# Reading a mixed surface: a 68-residue binder against a YolD-like protein

The target is a YolD-like family protein from the Terrabacteria group, and the sequence used here may be one domain of it. The binder is a minibinder of 68 residues. Everything below, structures and outcomes alike, was computed by a structure prediction model; no assay has measured any of it, and whether any of these designs really binds is unknown.

Target sequence: ELYLQIKEDEKLCPMPILEQDELESIQYIIMDSARCDYAITVTWWQPVKEDLGKTCSMWGVVKWIDQNGRRIKLVNDEESQWIPMDRIVEVRA

Starting design: DFDDDFDRFIEFLQQQVQQAQQQGSPSAEFWSRALEFLQRNRDYIRDEEDLNLFIFFFGELHRRRFRQ

In silico complex, binder last:
């Protein structure tokens, strides 16, 4: 959270368009984190105005996959966040 | 028996791919890739809960790709 205060250098961008293999990789890693209880870094896009927005990142373990809400719950020692699945653009193990 | 349930689901997907190919649907490539992914990761998909999550994710991917 403290390191996110460098937002003044942020640049708005449209939502990234992903290829199917990138989306399949995201799916696999999210499920693997939830099954194997290891942390990953999730990057997702948030709309700001018009069709532009910014990306956000968080390191954590996928603790819940909420199918009805179409979101995942990412948890680390400091916080937890619900991330909409249709906004996820990158996952790093 | 889960292996039977998985095989039935694969057969269902194969039929959907054939129908989409005959109709010239842009979804044909998507489901063909999904079929390959499931078969490639069969050993990772151990029970109905695992399969249901993959089915859920493919539904989300399809919606995201073909926005409807």
């Amino acid at each position: 959270e403290l390191y996110l205060q460098i937002k003044e250098d942020e640049k708005l961008c449209p939502m990234p368009i992903l290829e199917q293999d990138e989306l399949e990789s995201i799916q696999y890693i999210i499920m693997d984190s939830a099954r194997c209880d290891y942390a990953i870094t999730v990057t997702w896009w948030q709309p700001v105005k018009e069709d532009l927005g910014k990306t956000c990142s968080m390191w954590g373990v996928v603790k819940w996959i909420d199918q009805n809400g179409r979101r995942i719950k990412l948890v680390n020692d400091e916080e937890s966040q619900w991330i909409p699945m249709d906004r996820i653009v990158e996952v790093r193990a | 028996d889960f292996d039977d349930d998985f095989d039935r689901f694969i057969e269902f997907l194969q039929q959907q791919v054939q129908q989409a190919q005959q109709q010239g649907s842009p979804s044909a490539e998507f489901w063909s890739r999904a079929l390959e992914f499931l078969q490639r990761n069969r050993d990772y998909i151990r029970d109905e809960e695992d399969l249901n999550l993959f089915i859920f994710f493919f539904g989300e991917l399809h919606r995201r790709r073909f926005r409807q």

The site poses a mixed chemical problem. Oily target side chains (L23, I30, M31, I65, M85) lie among glutamines (Q20, Q27, Q67) and charged residues (E24, D32, R35, D86 and R70). A binder has to cover the greasy parts without leaving the polar and charged ones poorly matched.

The starting design does this with two helices. From helix 3, F54, F56 and F57 cover the oily middle, while D50 and E60 pair with the target's R35 and R70. From helix 2, F30 and R33 lie on Q20, R33 also pairs with E24, and Y44 reaches Y28, D32 and R35.

## 1. R33K/F56H

The first variant changed one residue on each helix. R33 packed on the target's Q20 and formed a salt bridge with E24; lysine keeps the positive charge. F56 packed on Q67, R70 and M85; histidine is a smaller, more polar ring.

Regarding the target, the R33K/F56H variant was predicted to be a far worse binder than the best design so far, the starting design. The model could not place it reliably, so there are no new contacts to read. Histidine is probably a poorer partner for the oily M85, but the two edits were not separated. The starting design stayed in place.

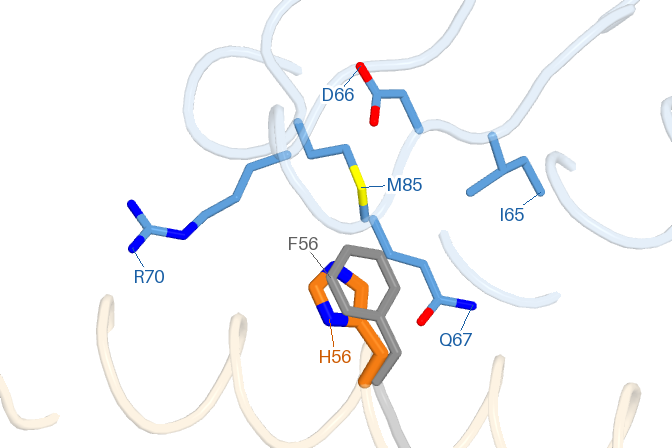
Close-up of F56H, laid onto the earlier design's pose, with the old side chain in gray, the new one in orange and target residues I65, D66, Q67, R70 and M85 in blue. Here and below, any dashes link polar atoms that lie close in one sampled model; the discussion ignores those that don't recur across predictions.

## 2. F12Y/F30Y/I45L

Next came three gentle edits. F12, on helix 1, had no lasting contact with the target, and neither did I45, in the loop after helix 2. F30, on helix 2, packed on Q20 and hydrogen-bonded to it through its backbone. F30Y adds a hydroxyl to that ring.

Carrying F12Y/F30Y/I45L, the binder was predicted to be improved in binding relative to the best design so far. Y30 kept both contacts with Q20, and L45 only grazed the target's M31. Elsewhere, F56 gained packing on I65 and F57 on I30, while L53 lost M31 and Q67. The edited residues' own contacts hardly changed, so they do not explain the gain. All three edits were carried forward.

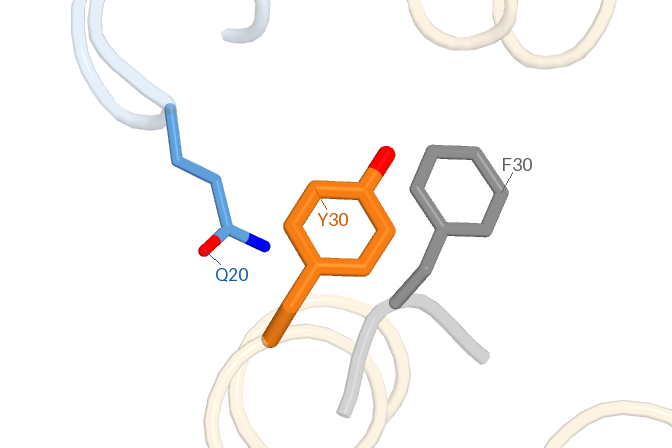
Close-up of F30Y beside target residue Q20.

## 3. D50N/F54A/L61I

All three edits here fell on helix 3. D50 held a salt bridge with the target's R35. F54 packed on Q27 and M31 and made a backbone hydrogen bond to Q27. L61 packed on I26, Q27 and M85. The edits removed a charge, cut a ring back to a methyl group, and exchanged one oily side chain for another.

The D50N/F54A/L61I variant was scored against the best design so far, and its predicted binding was judged far worse. N50 and A54 made only glancing contacts, and I61 packed on Q20, L23 and E24 instead. Asparagine has no charge to pair with R35, and alanine offers little surface to M31; either could have contributed. None of the edits was kept.

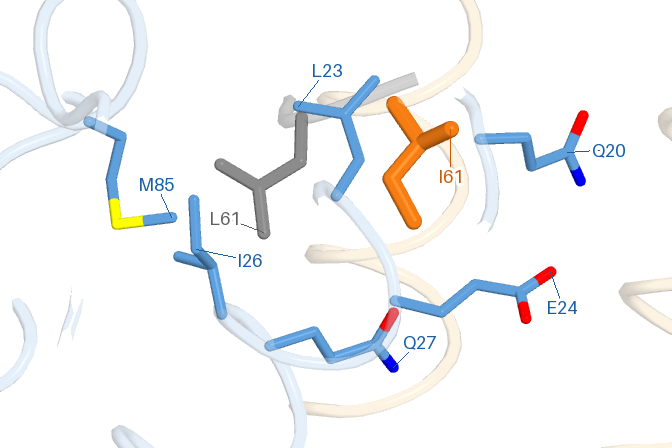
Close-up of L61I with target residues Q20, L23, E24, I26, Q27 and M85.

## 4. R33Q/F54L

R33 was by now packing on the target's Q20 without its earlier salt bridge. R33Q replaced it with a neutral side chain. F54L kept position 54 oily but swapped the flat ring for a smaller, branched side chain.

Regarding the target, the R33Q/F54L variant was predicted to be a worse binder than the best design so far. Q33 had no lasting contact, and L54 only brushed Q27 and M31, without the backbone hydrogen bond to Q27. Y30 also lost its hold on Q20, although N41 gained a hydrogen bond to Y28. Leucine's smaller surface may cover M31 less well than phenylalanine. The earlier design was retained.

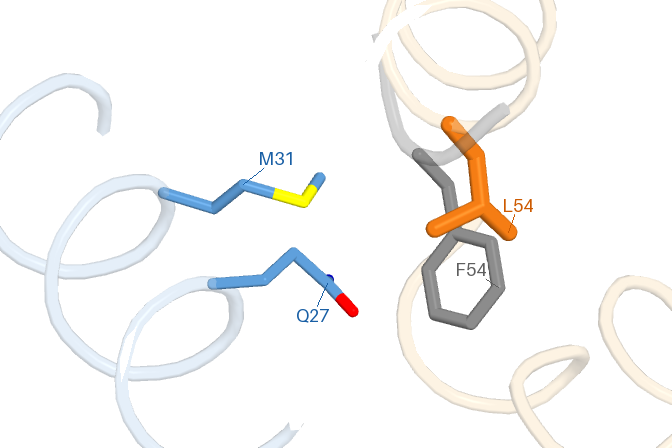
Close-up of F54L with target residues Q27 and M31.

## 5. L53I/L61N

Both edits sat on helix 3. L53 packed on the target's I65, and isoleucine is an equally oily replacement. L61 packed on I26, Q27 and M85; asparagine is smaller and polar, with an amide that can hydrogen-bond.

Carrying L53I/L61N, the binder was predicted to be greatly improved in binding relative to the best design so far. I53 packed on both M31 and I65, while N61 packed on L23 and formed a hydrogen bond to Q27. There were losses too: R40 no longer paired with E24, and F54 let go of Q27. The likeliest gain is the polar match between N61 and Q27, which leucine's side chain cannot make, though I53 may share the credit. Both edits moved into the best design.

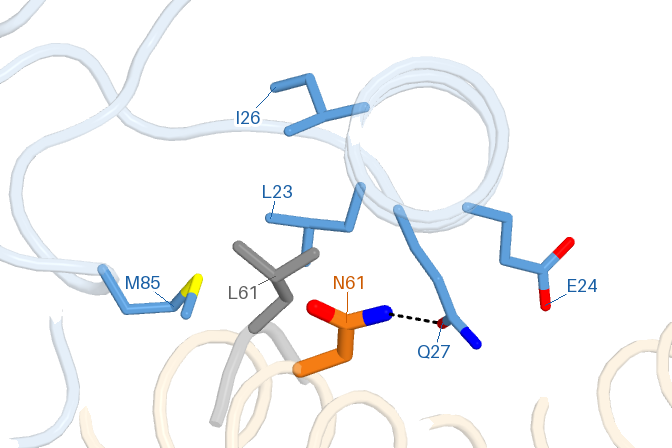
Close-up of L61N with target residues L23, E24, I26, Q27 and M85.

## 6. F37Y/I53A/F57H

F37, on helix 2, packed on the target's E24 and Q27. On helix 3, I53 packed on M31 and I65, and F57 spread across Q27, I30, M31, I65 and M85. The variant put a hydroxyl on the first, trimmed the second and made the third more polar.

The F37Y/I53A/F57H variant was scored against the best design so far, and its predicted binding was judged far worse. No dependable arrangement of the complex emerged. I53A and F57H both take oily surface away from an oily patch, a plausible cause, but the trial cannot apportion it. The best design was unchanged.

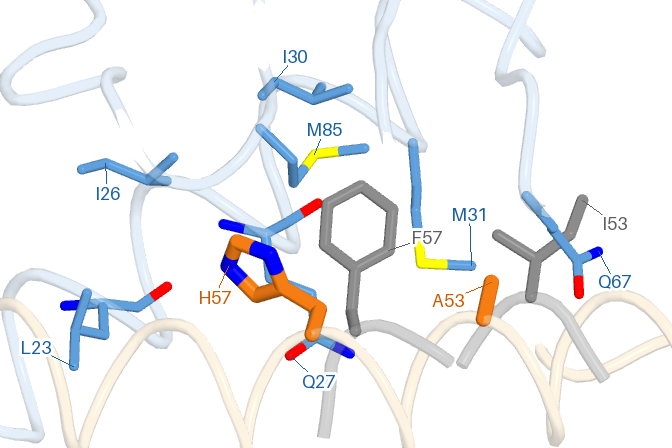
Close-up of F57H and I53A, laid onto the earlier design's pose, with target residues L23, I26, Q27, I30, M31, Q67 and M85.

## 7. F56W/F57V

These neighbors on helix 3 both face the target. F56 packed on Q67, R70 and M85, and F57 on Q27, I30, M31, I65 and M85. F56W enlarges the aromatic surface; F57V replaces a ring with a small branched side chain.

Regarding the target, the F56W/F57V variant was predicted to be a far worse binder than the best design so far. Its position on the target was too uncertain to interpret. Valine is probably too small to cover everything F57 did, but W56 cannot be ruled out from this trial alone. Neither edit was adopted.

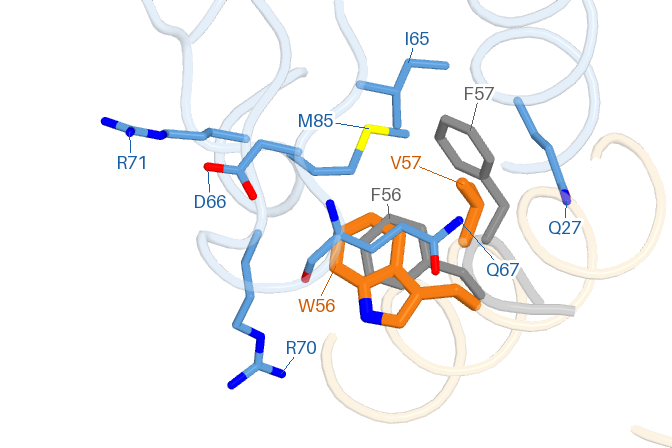
Close-up of F56W and F57V with target residues Q27, I65, D66, Q67, R70, R71 and M85.

## 8. F54W/R63W

Two tryptophans went onto helix 3. F54 packed on the target's M31. R63 sat near R70, a like charge, but also formed a salt bridge with D86.

Carrying F54W/R63W, the binder was predicted to be severely impaired in binding relative to the best design so far. The model settled on no credible pose. R63W gives up the charge that paired with D86, and W54 may be too bulky for its spot; both readings are tentative. The previous best carried on.

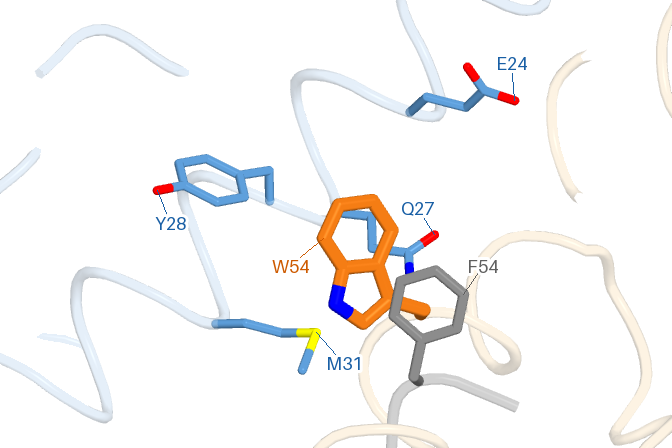
Close-up of F54W, laid onto the earlier design's pose, with target residues E24, Q27, Y28 and M31.

## 9. F57L/F58N

F57 again covered the target's Q27, I30, M31, I65 and M85, while its helix 3 neighbor F58 merely grazed Q27. F57L stays oily but loses the ring; F58N swaps an aromatic side chain for a polar one.

The F57L/F58N variant was scored against the best design so far, and its predicted binding was judged worse. L57 kept only Q27 and M85, and N58 still just grazed Q27. R33 gained a salt bridge with D21, and Y44 and L45 gained packing on M31. The likely cost is the oily coverage lost at position 57. The edits were dropped.

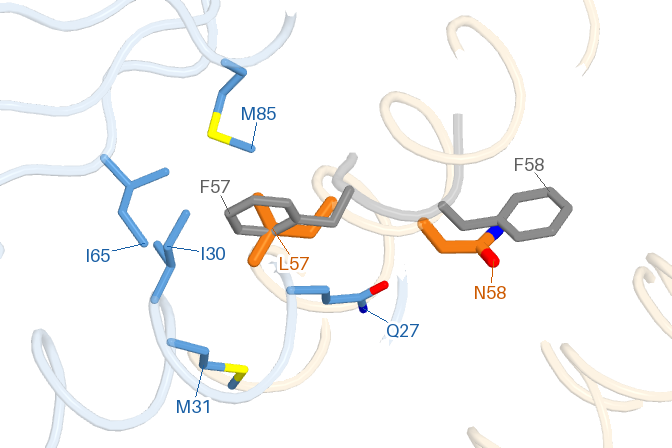
Close-up of F57L and F58N with target residues Q27, I30, M31, I65 and M85.

## 10. Y30F/Y44F/F56W

Y30F restored the starting residue, next to Q20. Y44, on helix 2, packed on the target's Y28, D32 and R35 and had hydrogen bonds to D32 and, through its backbone, to R35. Phenylalanine removes its hydroxyl. F56W returned, this time with F57 intact.

Regarding the target, the Y30F/Y44F/F56W variant was predicted to be a better binder than the best design so far. F30 kept its Q20 contacts. F44 lost the hydrogen bonds to D32 but kept the backbone one to R35 and added packing on M31. W56 covered the same Q67, R70 and M85. The extra oily contact with M31 may have offset the lost hydrogen bonds, though no single edit can claim the gain. All three were carried forward.

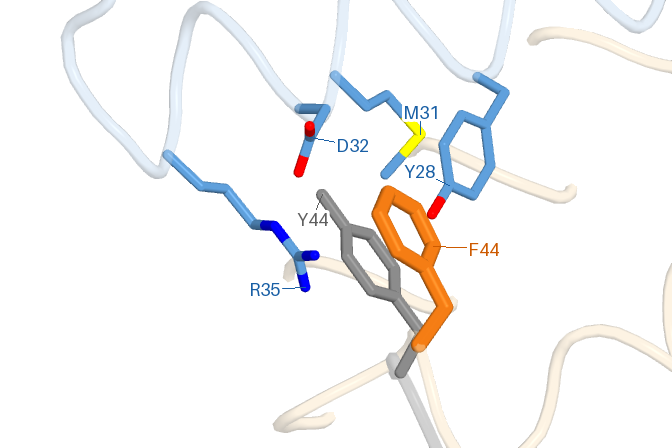
Close-up of Y44F with target residues Y28, M31, D32 and R35.

## 11. F54H/F58N/R65L

In the new best design, F54 packed on the target's Q27 and M31 and again made its backbone hydrogen bond to Q27. F58 packed on Q27, and R65, near the end of helix 3, packed on L23. The edits made the first two more polar and the third oily and uncharged.

Carrying F54H/F58N/R65L, the binder was predicted to be severely impaired in binding relative to the best design so far. Its predicted placement was not trustworthy. Histidine is probably less at home against M31 than phenylalanine, but three simultaneous edits leave the cause open. The design from the previous trial remained the reference.

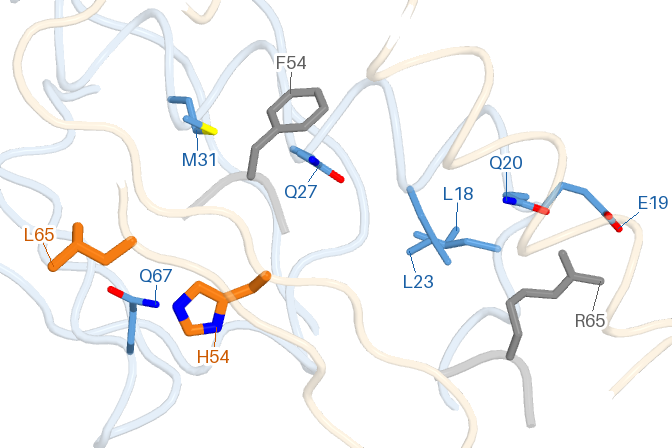
Close-up of F54H and R65L, laid onto the earlier design's pose, with target residues L18, E19, Q20, L23, Q27, M31 and Q67.

## 12. F44Y/F54H/F58N

F54H and F58N appeared again, now with F44Y, which put back the hydroxyl at position 44. F44 packed on the target's Y28, M31, D32 and R35; F54 and F58 had the contacts just described.

The F44Y/F54H/F58N variant was scored against the best design so far, and its predicted binding was judged far worse. Once more, no firm pose came out. Y44 had featured in earlier best designs, so the more polar pair at 54 and 58 is the likelier problem, without being proven. F44, F54 and F58 all stayed.

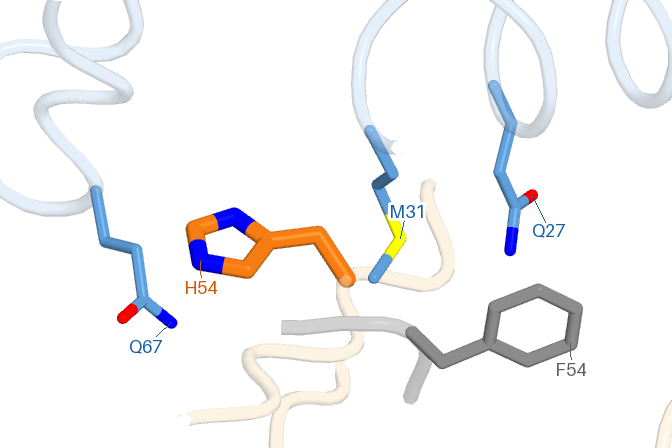
Close-up of F54H, laid onto the earlier design's pose, with target residues Q27, M31 and Q67.

## 13. E29D/F54A/R64E

E29, on helix 2, only skimmed the target's Q20, and aspartate shortens it. F54A cut away the ring over Q27 and M31. R64, on helix 3, packed on L23 and D86 and hydrogen-bonded to the backbone of I88; glutamate reverses its charge.

Regarding the target, the E29D/F54A/R64E variant was predicted to be a far worse binder than the best design so far. The complex could not be modelled with confidence. R64E would put a negative charge near the negative D86, a likely penalty, while F54A removes oily surface. The best design went on without these edits.

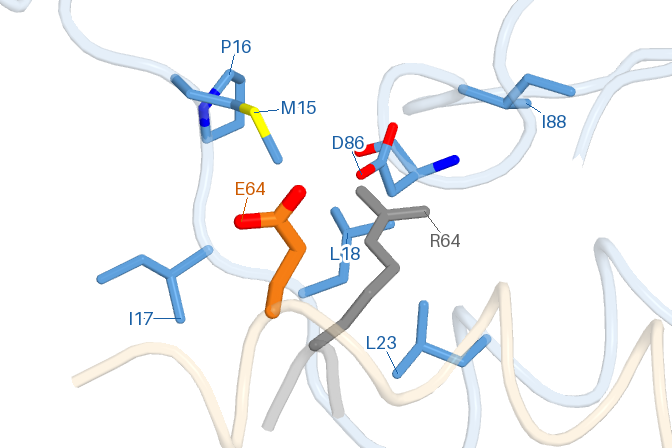
Close-up of R64E, laid onto the earlier design's pose, with target residues M15, P16, I17, L18, L23, D86 and I88.

## 14. A34V/F54H/F58L

A34, on helix 2, lightly touched the target's Q20 and E24, and valine is slightly larger. F54H was tried once more, this time beside F58L, which kept position 58 oily where it packed on Q27.

Carrying A34V/F54H/F58L, the binder was predicted to be severely impaired in binding relative to the best design so far. Here too the model reached no clear answer about the pose. F54H is again a plausible culprit because of its polarity, but it has never been tested alone. Nothing was carried forward.

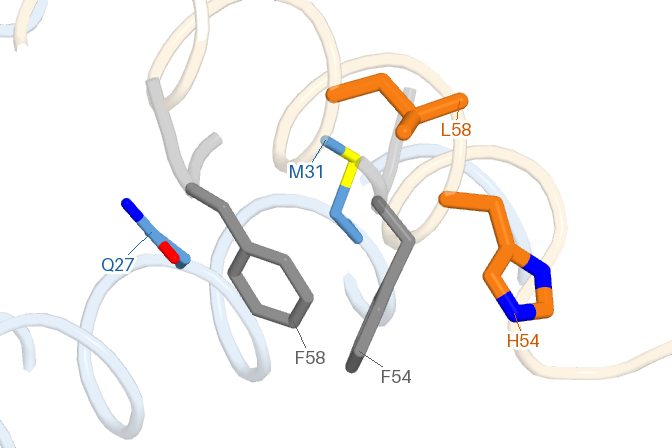
Close-up of F54H and F58L with target residues Q27 and M31.

## 15. A34M/R64Y

A34M placed a longer oily side chain where alanine had lightly touched Q20 and E24. R64Y replaced the arginine that packed on L23 and D86 and bonded to the backbone of I88 with a neutral aromatic.

The A34M/R64Y variant was scored against the best design so far, and its predicted binding was judged far worse. M34 had no lasting contact. Y64 packed on R70 and D86 but lost L23 and the hydrogen bond to I88. F30 also came away from Q20, despite a new R40 salt bridge with E24. Losing arginine's charge beside D86 probably hurt. A34 and R64 were retained.

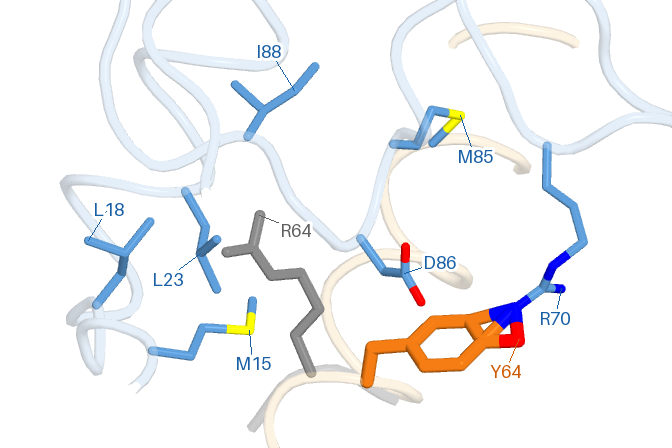
Close-up of R64Y with target residues M15, L18, L23, R70, M85, D86 and I88.

## 16. R33H/D50S/F58Y

R33 packed on the target's Q20, D50 held its salt bridge with R35, and F58 packed on Q27. The edits brought in a histidine, a small neutral serine and a tyrosine.

Regarding the target, the R33H/D50S/F58Y variant was predicted to be a far worse binder than the best design so far. The whole binder shifted on the target. H33 still packed on Q20, S50 hydrogen-bonded to R35, and Y58 packed on L23 and bonded to the backbone of E24. D47 even formed a new salt bridge with R35, but F54 lost its backbone bond to Q27. Serine lacks the charge that D50 offered R35, a possible trigger for the shift. The best design was left as it was.

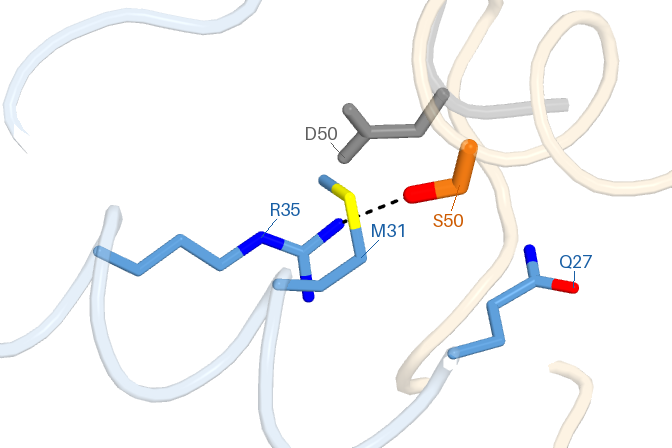
Close-up of D50S, with the old binder laid onto the new pose, and target residues Q27, M31 and R35.

## 17. L45F/R65H

L45, in the loop, only skimmed the target's M31 and R35; phenylalanine is larger. R65 packed on L23, and histidine is shorter.

Carrying L45F/R65H, the binder was predicted to be severely impaired in binding relative to the best design so far. F45 had no lasting contact, and H65 only grazed L18, Q20 and L23. F37 and F58 lost their packing on Q27, while R33 regained its salt bridge with E24. Histidine's shorter reach may weaken the hold on L23, but these modest changes do not fully explain so large a drop. L45 and R65 remained.

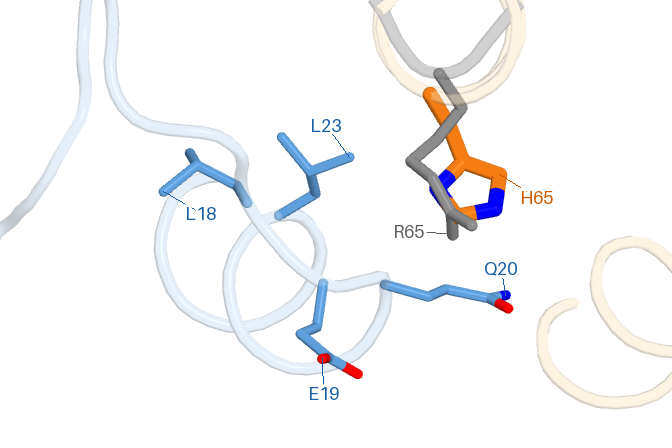
Close-up of R65H with target residues L18, E19, Q20 and L23.

## 18. F57H/R63K/R65G

F57 packed on the target's Q27, I30, M31 and M85. R63 packed on R70 despite the like charge, and R65 packed on L23. The edits made the first polar, kept the charge of the second and stripped the third of its side chain.

The F57H/R63K/R65G variant was scored against the best design so far, and its predicted binding was judged far worse. The model again offered no pose worth interpreting. Histidine is probably too polar for F57's oily surroundings, and glycine leaves nothing to cover L23. The best design was not altered.

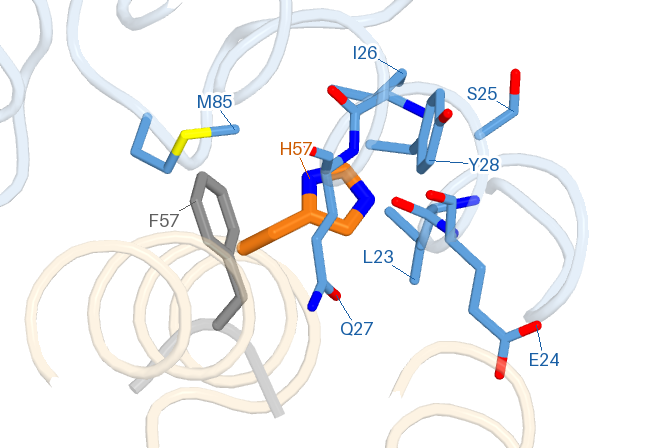
Close-up of F57H, laid onto the earlier design's pose, with target residues L23, E24, S25, I26, Q27, Y28 and M85.

## 19. N52Q/F58Y/R63F

N52, on helix 3, lightly touched the target's Q67, and glutamine is one carbon longer. F58 packed on Q27, and R63 on R70. F58Y adds a hydroxyl; R63F trades a charge for a ring.

Regarding the target, the N52Q/F58Y/R63F variant was predicted to be a far worse binder than the best design so far. Q52 and Y58 gained hydrogen bonds to Q67 and Q20, but F63 had no lasting contact. F30 lost Q20, and I53 lost I65. The new polar contacts apparently did not make up for the packing lost elsewhere. None of the edits was kept.

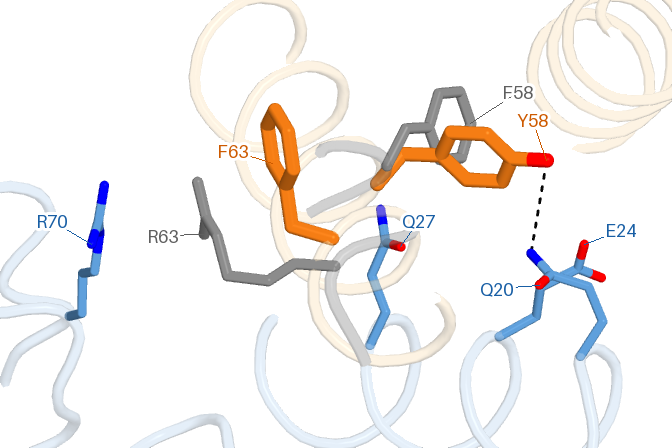
Close-up of F58Y and R63F with target residues Q20, E24, Q27 and R70.

## The final design

The overall best was the variant from trial 10. Relative to the start it carries F12Y, Y44F, I45L, L53I, F56W and L61N, and it was predicted to be a far better binder. Its modelled interface is confident.

Final design: DFDDDFDRFIEYLQQQVQQAQQQGSPSAEFWSRALEFLQRNRDFLRDEEDLNIFIWFFGENHRRRFRQ

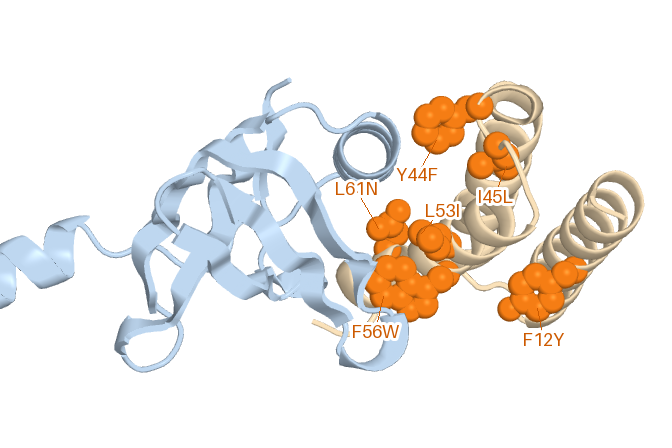
The whole final complex, with the target in pale blue, the binder in pale orange and the side chains that differ from the start as orange spheres.

## What this target wants from a binder

The predictions favor an oily, largely aromatic core on helix 3. Position 57 appears to want phenylalanine: histidine, valine and leucine all appeared in losing variants. Position 54 looks similar, with alanine, leucine, tryptophan and histidine all faring badly, though always in company. Position 56 accepts phenylalanine or tryptophan against Q67, R70 and M85, and position 53 suits isoleucine against M31 and I65.

Around that core, polar groups seem to pay when they meet a partner. N61 suits Q27, D50 suits R35, and E60, never edited, pairs with R70. Arginine is favored at 64, near D86 and the backbone of I88, and at 65, over L23. R63 is worth keeping despite its closeness to R70, since tryptophan, lysine and phenylalanine all came with large predicted losses.

On helix 2, F30 and R33 cover Q20, and F44 spans Y28 to R35. Tyrosine also served at 30 and 44 in earlier best designs, so the hydroxyl there seems optional.

What to avoid, on these predictions, is shrinking or polarizing the aromatic core, dropping the charge at D50, or replacing the arginines of helix 3. Position 58 is less clear: it touches little, yet asparagine, leucine and tyrosine all sat in losing variants. Every losing variant combined edits, so these are leanings, not verdicts on single residues.